# Fitting a nanobody to an acidic, partly hydrophobic surface

How can a binder cover exposed hydrophobic side chains when acidic ones lie among them? Nonpolar groups benefit from burial, but a carboxylate that loses its water needs a new polar partner. This is the problem posed by a largely helical site on a carrier domain-containing protein from a Myxococcales bacterium.

Target sequence, possibly one domain of the protein: MNELDKVALEALAARVAREPSALVPEQRLEEDLRLGSKGLFLLALEVGDALGRVMTFDALATIRTVGDFMALVRSAPTDDEAFQGEPVPSLVPSFVAASSG

Starting nanobody: DVQLVESGGGLVQAGGSLRVSCAASGRTLGILAVGWFRQAPGKEREFVAAINWRRGSTYYADSVKGRFTISRDSAKNTVYLQMNSLKPEDTAVYYCAALDRLSYRGVFSPDGYNYWGQGTQVTVSS

Predicted structure:
């Protein structure tokens, strides 16, 4: 299991008070695991922040199951991928700023 | 919720330098980026610079590239904008803003930012 899957699965398991090994893709987040929309948003914030990935409200509205959440985490753009995909013709990423932080 | 407070604005002669600061307090979990925007009288708020909160990648408007540097103090929740070689055209109220990753719609438009400071005036005299 790769690091991305491990981070996401462990975070989900902790929030729903289950062992990671007890979670299977078909389990429904709300109906089977009692994770409502507020809990899902908090989970997504935690995982997105840890992995540097962008999972928005619109994307989260499309998922129902453990498998859906794991697939979303895997497909979500990284923070920098999301920014560089924006149509701003005059914008060029700076190579200097990381060294000043 | 995160609260943002700008400081460091003032009057400076053309060619001079000024550093403005943005102190973030409250919950920073899920903040994707902090950006600086500016608004001159009678104009729309425009993008100046942004820094990715987690990775520190930086982005600049062409009009300030090479003159302004955005940075973050990793020990503090504070973002800085170092403004060098200032021009009268840089005169504006400077706002810092924070972008929530859940409601992300773009980093270069003010419409995408969820949290805003009160602004700090920067005036560049000729």
């Amino acid at each position: 299991m790769n690091e991305l899957d491990k981070v996401a699965l462990e975070a989900l398991a902790a929030r729903v008070a289950r062992e990671p090994s007890a979670l299977v893709p078909e389990q429904r987040l709300e109906e089977d695991l009692r994770l409502g929309s507020k809990g899902l948003f908090l989970l997504a914030l935690e995982v997105g922040d840890a992995l540097g990935r962008v999972m928005t409200f619109d994307a989260l509205a499309t998922i129902r199951t453990v498998g859906d959440f794991m697939a979303l985490v895997r497909s979500a753009p990284t923070d920098d991928e999301a920014f560089q995909g924006e149509p701003v013709p005059s914008l060029v990423p700076s190579f200097v700023a990381a060294s000043s932080g | 919720d995160v609260q943002l407070v700008e400081s460091g604005g003032g009057l400076v002669q053309a060619g001079g330098s000024l550093r403005v600061s943005c102190a973030a307090s409250g919950r920073t979990l899920g903040i994707l980026a902090v950006g600086w925007f500016r608004q001159a009288p009678g104009k729309e708020r425009e993008f100046v610079a942004a820094i990715n909160w987690r990775r520190g990648s930086t982005y600049y408007a062409d009009s300030v590239k090479g003159r302004f540097t955005i940075s973050r103090d990793s020990a503090k929740n504070t973002v800085y904008l170092q403004m060098n070689s200032l021009k009268p055209e840089d005169t504006a109220v400077y706002y810092c803003a924070a972008l929530d990753r859940l409601s992300y719609r773009g980093v270069f438009s003010p419409d995408g930012y969820n949290y805003w400071g009160q602004g700090t005036q920067v005036t560049v005299s000729s």

All structures and binding effects here are computed rather than measured, and may be mistaken. Residues are numbered sequentially along each chain, with no antibody numbering scheme. Each step makes substitutions in the parent, the best nanobody so far.

## The binding loops around the target's Phe83

What follows from changing tyrosine 59 to arginine in CDR2 and aspartate 100 to serine in CDR3? Tyr59 hydrogen-bonds to the target's Asp80 and rests against its Phe83 and Pro93, while the binder's Asp100 only grazes target Leu45.

Computed binding goes up, and this design becomes the parent. The pose shifts, with Arg59 lying against target Phe83 and hydrogen-bonding to its backbone, and binder Gly30 gaining a backbone hydrogen bond to target Asp49. Both substitutions make the binder more positive, which may suit an acidic site, but neither can be credited alone.

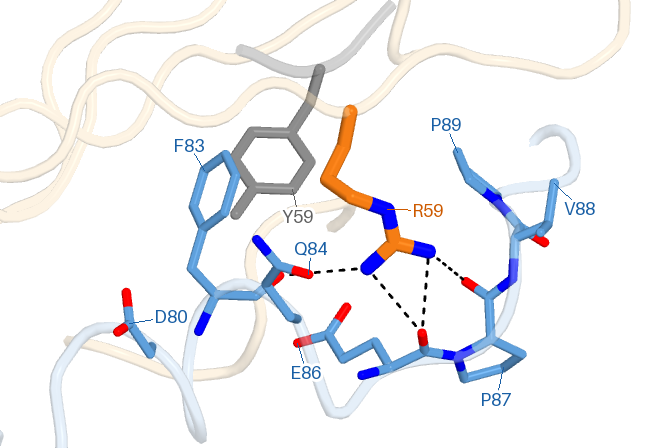
Tyrosine 59 to arginine near target Asp80 and Phe83, with the old side chain gray, the new one orange and target residues blue. Throughout, dashed lines are the polar contacts of just the one model drawn; the text goes by what most predictions agree on, which may be fewer bonds.

How does the design respond to glycine 30 to tyrosine in CDR1 with asparagine 52 to leucine in CDR2? Gly30 has its backbone bond to target Asp49, and Asn52 hydrogen-bonds to the target's Asp80 and touches its Phe83.

Computed binding goes down. Tyr30 meets target Leu45 instead, and Leu52 lies against target Asp79, Asp80 and Phe83. Trading hydrogen bonds for nonpolar contact beside carboxylates is a plausible cost.

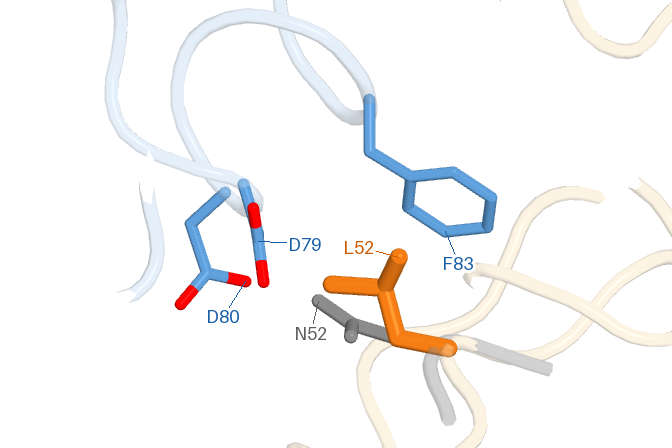
Asparagine 52 to leucine beside target Asp79, Asp80 and Phe83.

In CDR1, Ala33 sits against the target's Phe83. What does alanine 33 to lysine do?

It sends computed binding sharply down. The complex can no longer be modelled reliably, so the new contacts are unknown. A long, charged side chain probably cannot fit where a methyl group meets the ring.

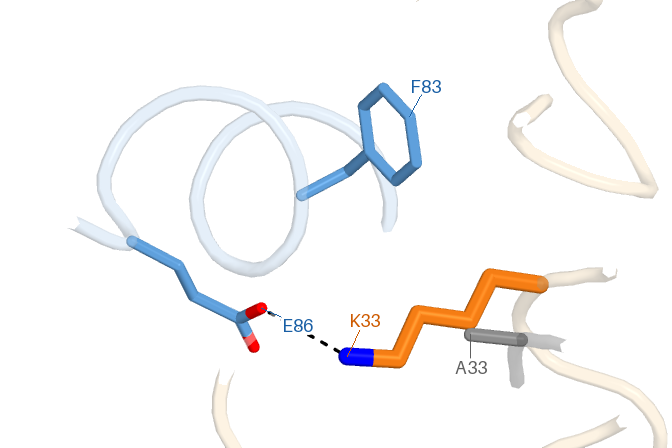
Alanine 33 to lysine, with target Phe83 and Glu86.

What about leucine 32 to tyrosine in CDR1 with threonine 58 to asparagine in CDR2? Leu32 contacts target Val54 and Asp79, whereas Thr58 hardly reaches target Phe83.

Computed binding falls. Tyr32 keeps leucine's partners, adds target Phe83 and hydrogen-bonds to the target backbone at Asp79 and Phe83, while Asn58 stays marginal. These richer contacts do not explain the loss.

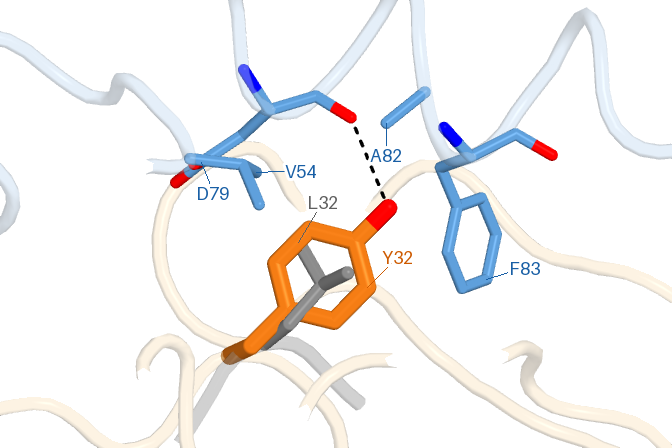
Leucine 32 to tyrosine among target Val54, Asp79, Ala82 and Phe83.

Ile51 in CDR2 only brushes the target's Phe83. What is the effect of isoleucine 51 to tryptophan?

Computed binding goes up, and Trp51 is carried forward. It scarcely touches Phe83 either, so direct contact does not account for the gain. The larger side chain might support the loop from within the nanobody.

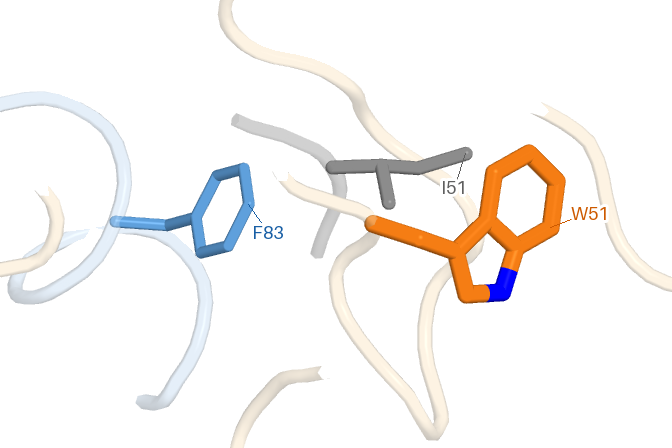
Isoleucine 51 to tryptophan, shown with target Phe83.

## The target's aspartates and their neighbours

Arg101 in CDR3 forms salt bridges with the target's Asp49 and Asp79, lies against its Gly48 and hydrogen-bonds to its Arg53 backbone. What happens on changing arginine 101 to leucine?

Computed binding goes down steeply. Leu101 contacts only target Val54, and binder Gly30 loses its bond to target Asp49. The likely reason is that leucine can neither pair with the acids nor donate a side-chain hydrogen bond.

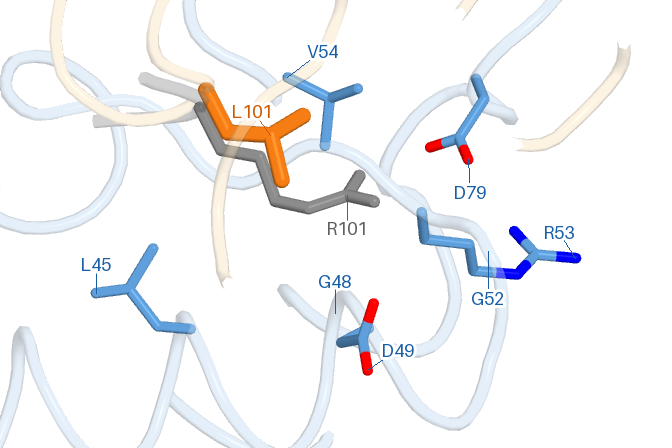
Arginine 101 to leucine near target Asp49, Arg53, Val54 and Asp79.

Where does arginine 59 to tyrosine lead when joined by valine 107 to proline in CDR3? Both old residues touch target Phe83, and Arg59 also hydrogen-bonds to the target backbone at Phe83 and Gln84.

The result is a large drop in computed binding. Both new residues still meet Phe83, but those hydrogen bonds are gone. Their loss, the missing charge or proline's constraint on the loop could each contribute.

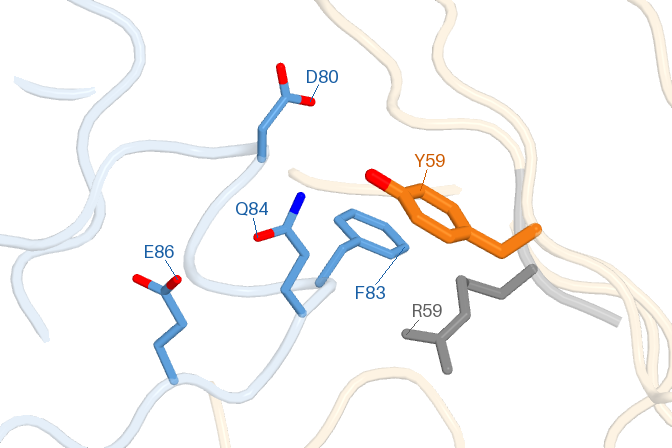
Arginine 59 to tyrosine beside target Asp80, Phe83 and Gln84.

In CDR1, Arg27 skims target Leu42, and Leu32 rests on target Val54 and Asp79. How do arginine 27 to glutamine and leucine 32 to threonine fare together?

Computed binding goes far down. Gln27 has no lasting contact, Thr32 hardly reaches target Asp79, and binder Arg55 loses its salt bridge to target Asp80. Threonine may be too short to fill leucine's place, though losing a positive charge could also matter.

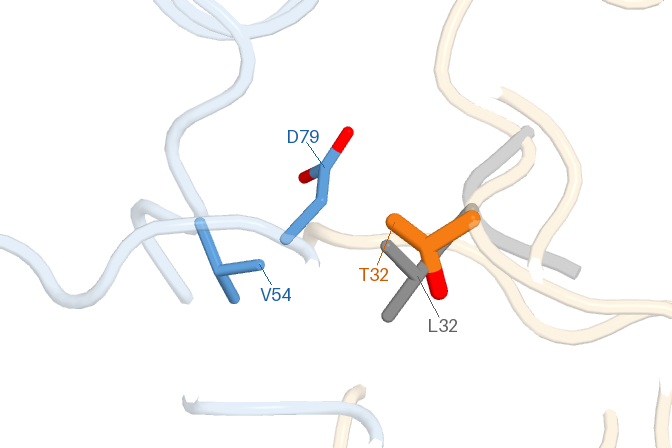
Leucine 32 to threonine, with target Val54 and Asp79.

## CDR1, CDR3 and the rim of the site

Does anything change with tryptophan 51 to isoleucine and, in CDR3, serine 103 to glycine? The old residues make only glancing contact, with target Phe83 and Phe57 respectively.

Computed binding goes down. Both contacts remain faint. The decline agrees with the earlier preference for Trp51, leaving glycine's own effect unclear.

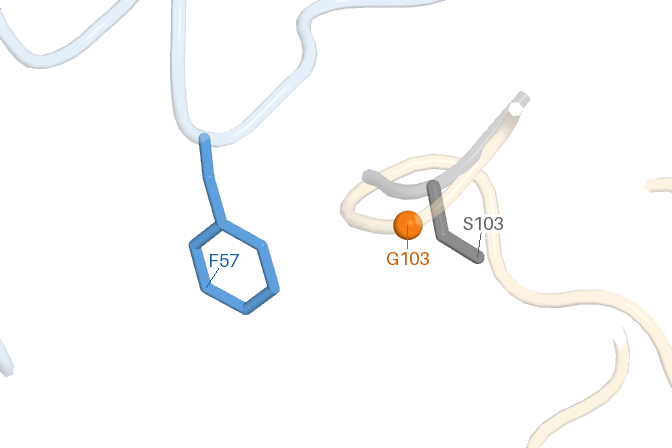
Serine 103 to glycine near target Phe57.

Leu29 in CDR1 lies against the target's helical residues Leu45 and Glu46. What comes of leucine 29 to phenylalanine?

This step lowers computed binding. Phe29 keeps both partners and adds target Asp49, so no lost contact explains it. A rigid ring may suit this partly acidic surface less well than leucine does.

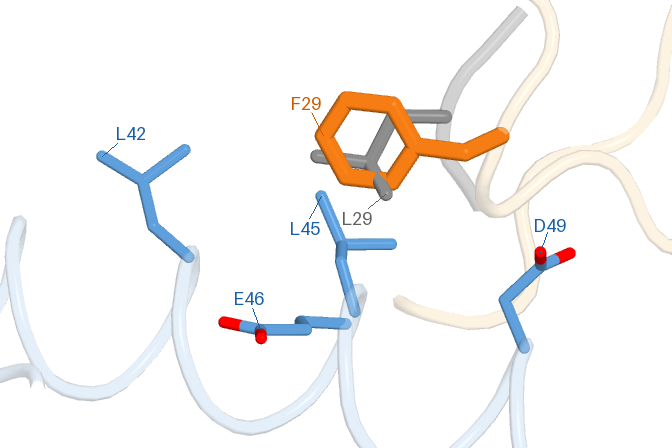
Leucine 29 to phenylalanine against target Leu45, Glu46 and Asp49.

What if CDR3 takes arginine 101 to asparagine and phenylalanine 108 to histidine? Arg101 bridges target Asp49 and Asp79, while Phe108 has no stable contact in the parent.

Down goes computed binding, by a wide margin. Asn101 touches only target Val54, and His108 finds no steady partner. Polarity alone seems insufficient at position 101, since asparagine lacks arginine's reach and charge.

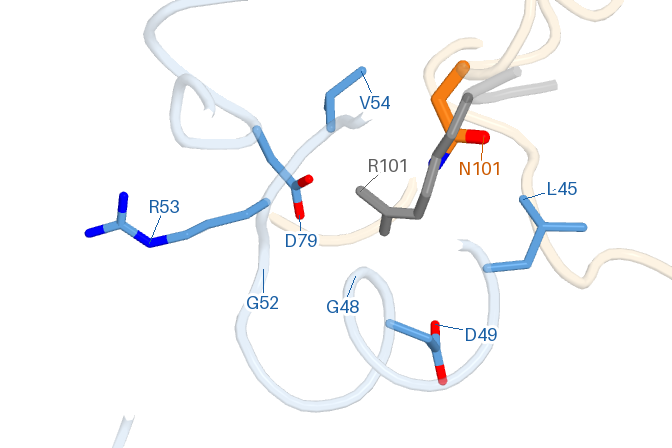
Arginine 101 to asparagine near target Asp49, Val54 and Asp79.

The binder's Leu29 contacts target Leu45 and Glu46, and its Ser103 grazes target Phe57. What do leucine 29 to asparagine and serine 103 to leucine bring?

They bring computed binding down. Leu103 now sits against Phe57, but Asn29 exchanges leucine's partners for target Asp49. Hydrogen bonds from binder Gly30 to target Asp49 and from binder Arg101 to target Arg53 also disappear, and these losses probably outweigh the new packing.

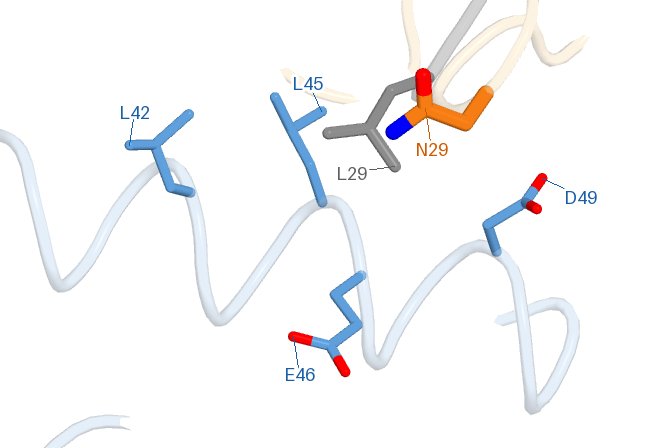
Leucine 29 to asparagine beside target Leu45, Glu46 and Asp49.

How does leucine 29 to isoleucine combine with arginine 101 to leucine? In the parent, Leu29 covers target Leu45 and Glu46, and Arg101 pairs with target Asp49 and Asp79.

Computed binding drops heavily. Ile29 only brushes target Leu45, Leu101 meets target Val54, and binder Leu102 comes away from target Leu45. The missing salt bridges are probably a major cause, since Leu101 alone also produces a large drop.

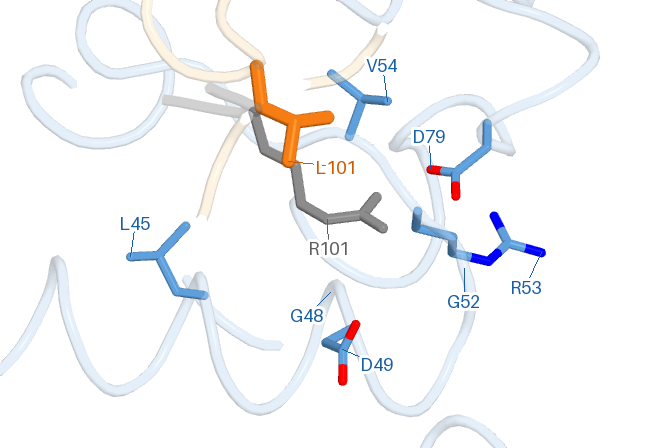
Arginine 101 to leucine, with target Leu45, Asp49, Val54 and Asp79.

Val107 in CDR3 leans on the target's Phe83. Which way does valine 107 to glycine move the prediction?

Computed binding goes down. Gly107 keeps no persistent contact, suggesting that valine's side chain supplies useful hydrophobic cover for the ring.

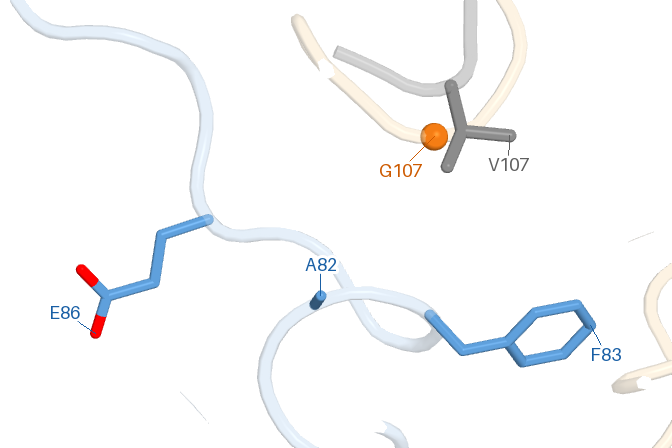
Valine 107 to glycine near target Ala82, Phe83 and Glu86.

## CDR2 and the target helix from Asp79 to Phe83

The binder's Trp51 is at the limit of contact with target Phe83. What does tryptophan 51 to threonine do?

Computed binding declines. Thr51 is just as marginal, so the contacts again offer no explanation. Tryptophan outperforms both isoleucine and threonine, perhaps because its bulk steadies CDR2.

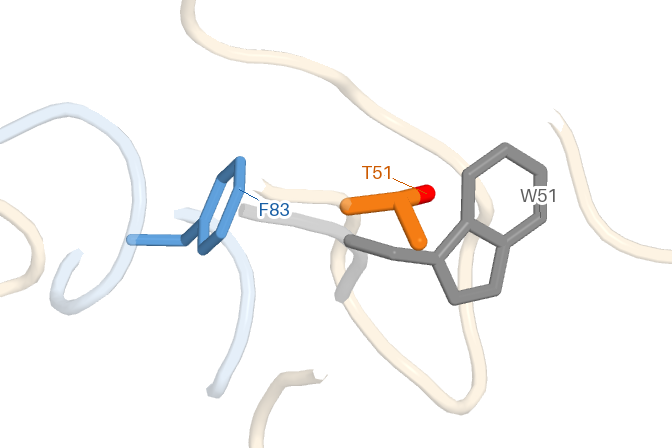
Tryptophan 51 to threonine, shown with target Phe83.

What results from serine 57 to methionine in CDR2 with phenylalanine 108 to glycine? Ser57 lightly touches target Asp80 and Phe83, and Phe108 has no regular partner.

Computed binding goes up, and both substitutions enter the parent. Met57 lies across target Asp79, Asp80 and Phe83, while Gly108 remains unengaged. The binder's Asn52 moves its hydrogen bond from target Asp80 to Asp79, and binder Arg55 leaves Asp80 and bonds to the target's Asp49 backbone. Methionine's flexible reach is a plausible cause, although it is not tested alone.

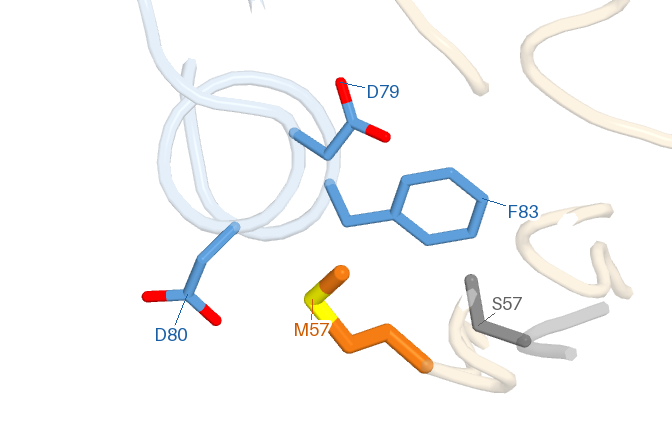
Serine 57 to methionine beside target Asp79, Asp80 and Phe83.

How does this parent take leucine 32 to isoleucine with arginine 59 to phenylalanine? Leu32 now touches target Val54, Asp79 and Phe83, while Arg59 touches the target's Phe83 and hydrogen-bonds to its Gly85 backbone.

Computed binding goes down markedly. The pose shifts, Ile32 loses target Val54, and Phe59 keeps the ring contact without the hydrogen bond. Altered branching at 32 and the loss of a charged donor at 59 may both count.

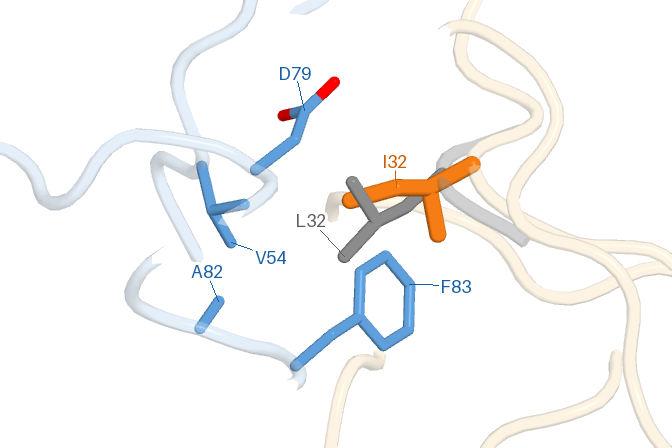
Leucine 32 to isoleucine among target Val54, Asp79, Ala82 and Phe83.

What if leucine 32 to isoleucine comes with arginine 54 to lysine in CDR2? Leu32 has the same partners as before, and the binder's Arg54 rests on target Asp49 and bonds to its backbone.

Computed binding falls a long way. Ile32 retains only target Val54, and binder Lys54 keeps the hydrogen bond but not the packing. The binder's Asn52 and Arg55 lose hydrogen bonds too. Both Ile32 designs fare poorly, which suggests a shape mismatch without isolating it.

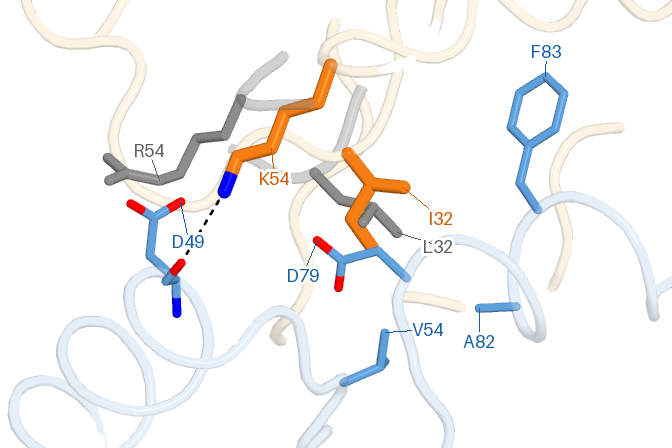
Leucine 32 to isoleucine and arginine 54 to lysine, with target Asp49, Val54, Asp79 and Phe83.

## The whole interface

The best design carries isoleucine 51 to tryptophan, serine 57 to methionine, tyrosine 59 to arginine, aspartate 100 to serine and phenylalanine 108 to glycine. Its computed binding is far above that of the start, and its interface is predicted with confidence.

Its sequence: DVQLVESGGGLVQAGGSLRVSCAASGRTLGILAVGWFRQAPGKEREFVAAWNWRRGMTRYADSVKGRFTISRDSAKNTVYLQMNSLKPEDTAVYYCAALSRLSYRGVGSPDGYNYWGQGTQVTVSS

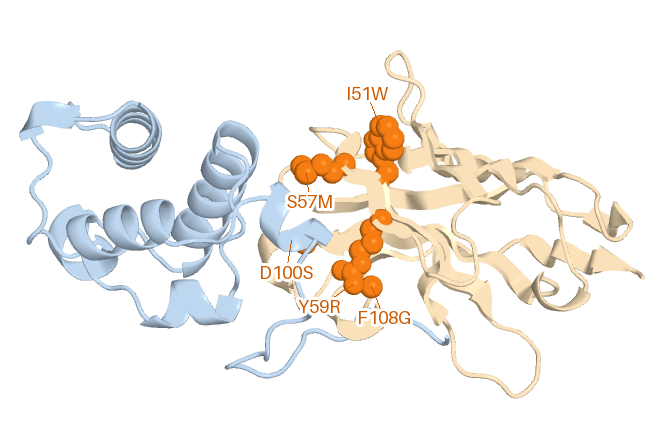
The final complex, with the target pale blue, the binder pale orange and side chains that differ from the start as orange spheres.

The predictions favor a binder that pairs the target's acids while covering its hydrophobic groups. The clearest preference is for arginine at binder position 101, long enough to bridge target Asp49 and Asp79. Binder Arg59, Asn52, Arg54, Arg55 and the Gly30 backbone supply further hydrogen bonds, though none is tested alone.

Around target Phe83, the favored binder residues are a small alanine at 33, valine at 107 and, judging from paired substitutions, leucine at 32 and methionine at 57. Leucine at 29 suits the helix bearing target Leu45, and tryptophan is preferred at 51 despite minimal contact. The binder's Leu102 and Tyr104, never varied, cover target Phe41, Leu45, Phe57 and Val54.

The predictions argue against leucine or asparagine at 101, lysine at 33, glycine at 107 and replacements for the leucines at 29 and 32. Extra contact alone is a poor guide, since designs with aromatic rings at 29 or 32 touch more of the target yet have lower computed binding.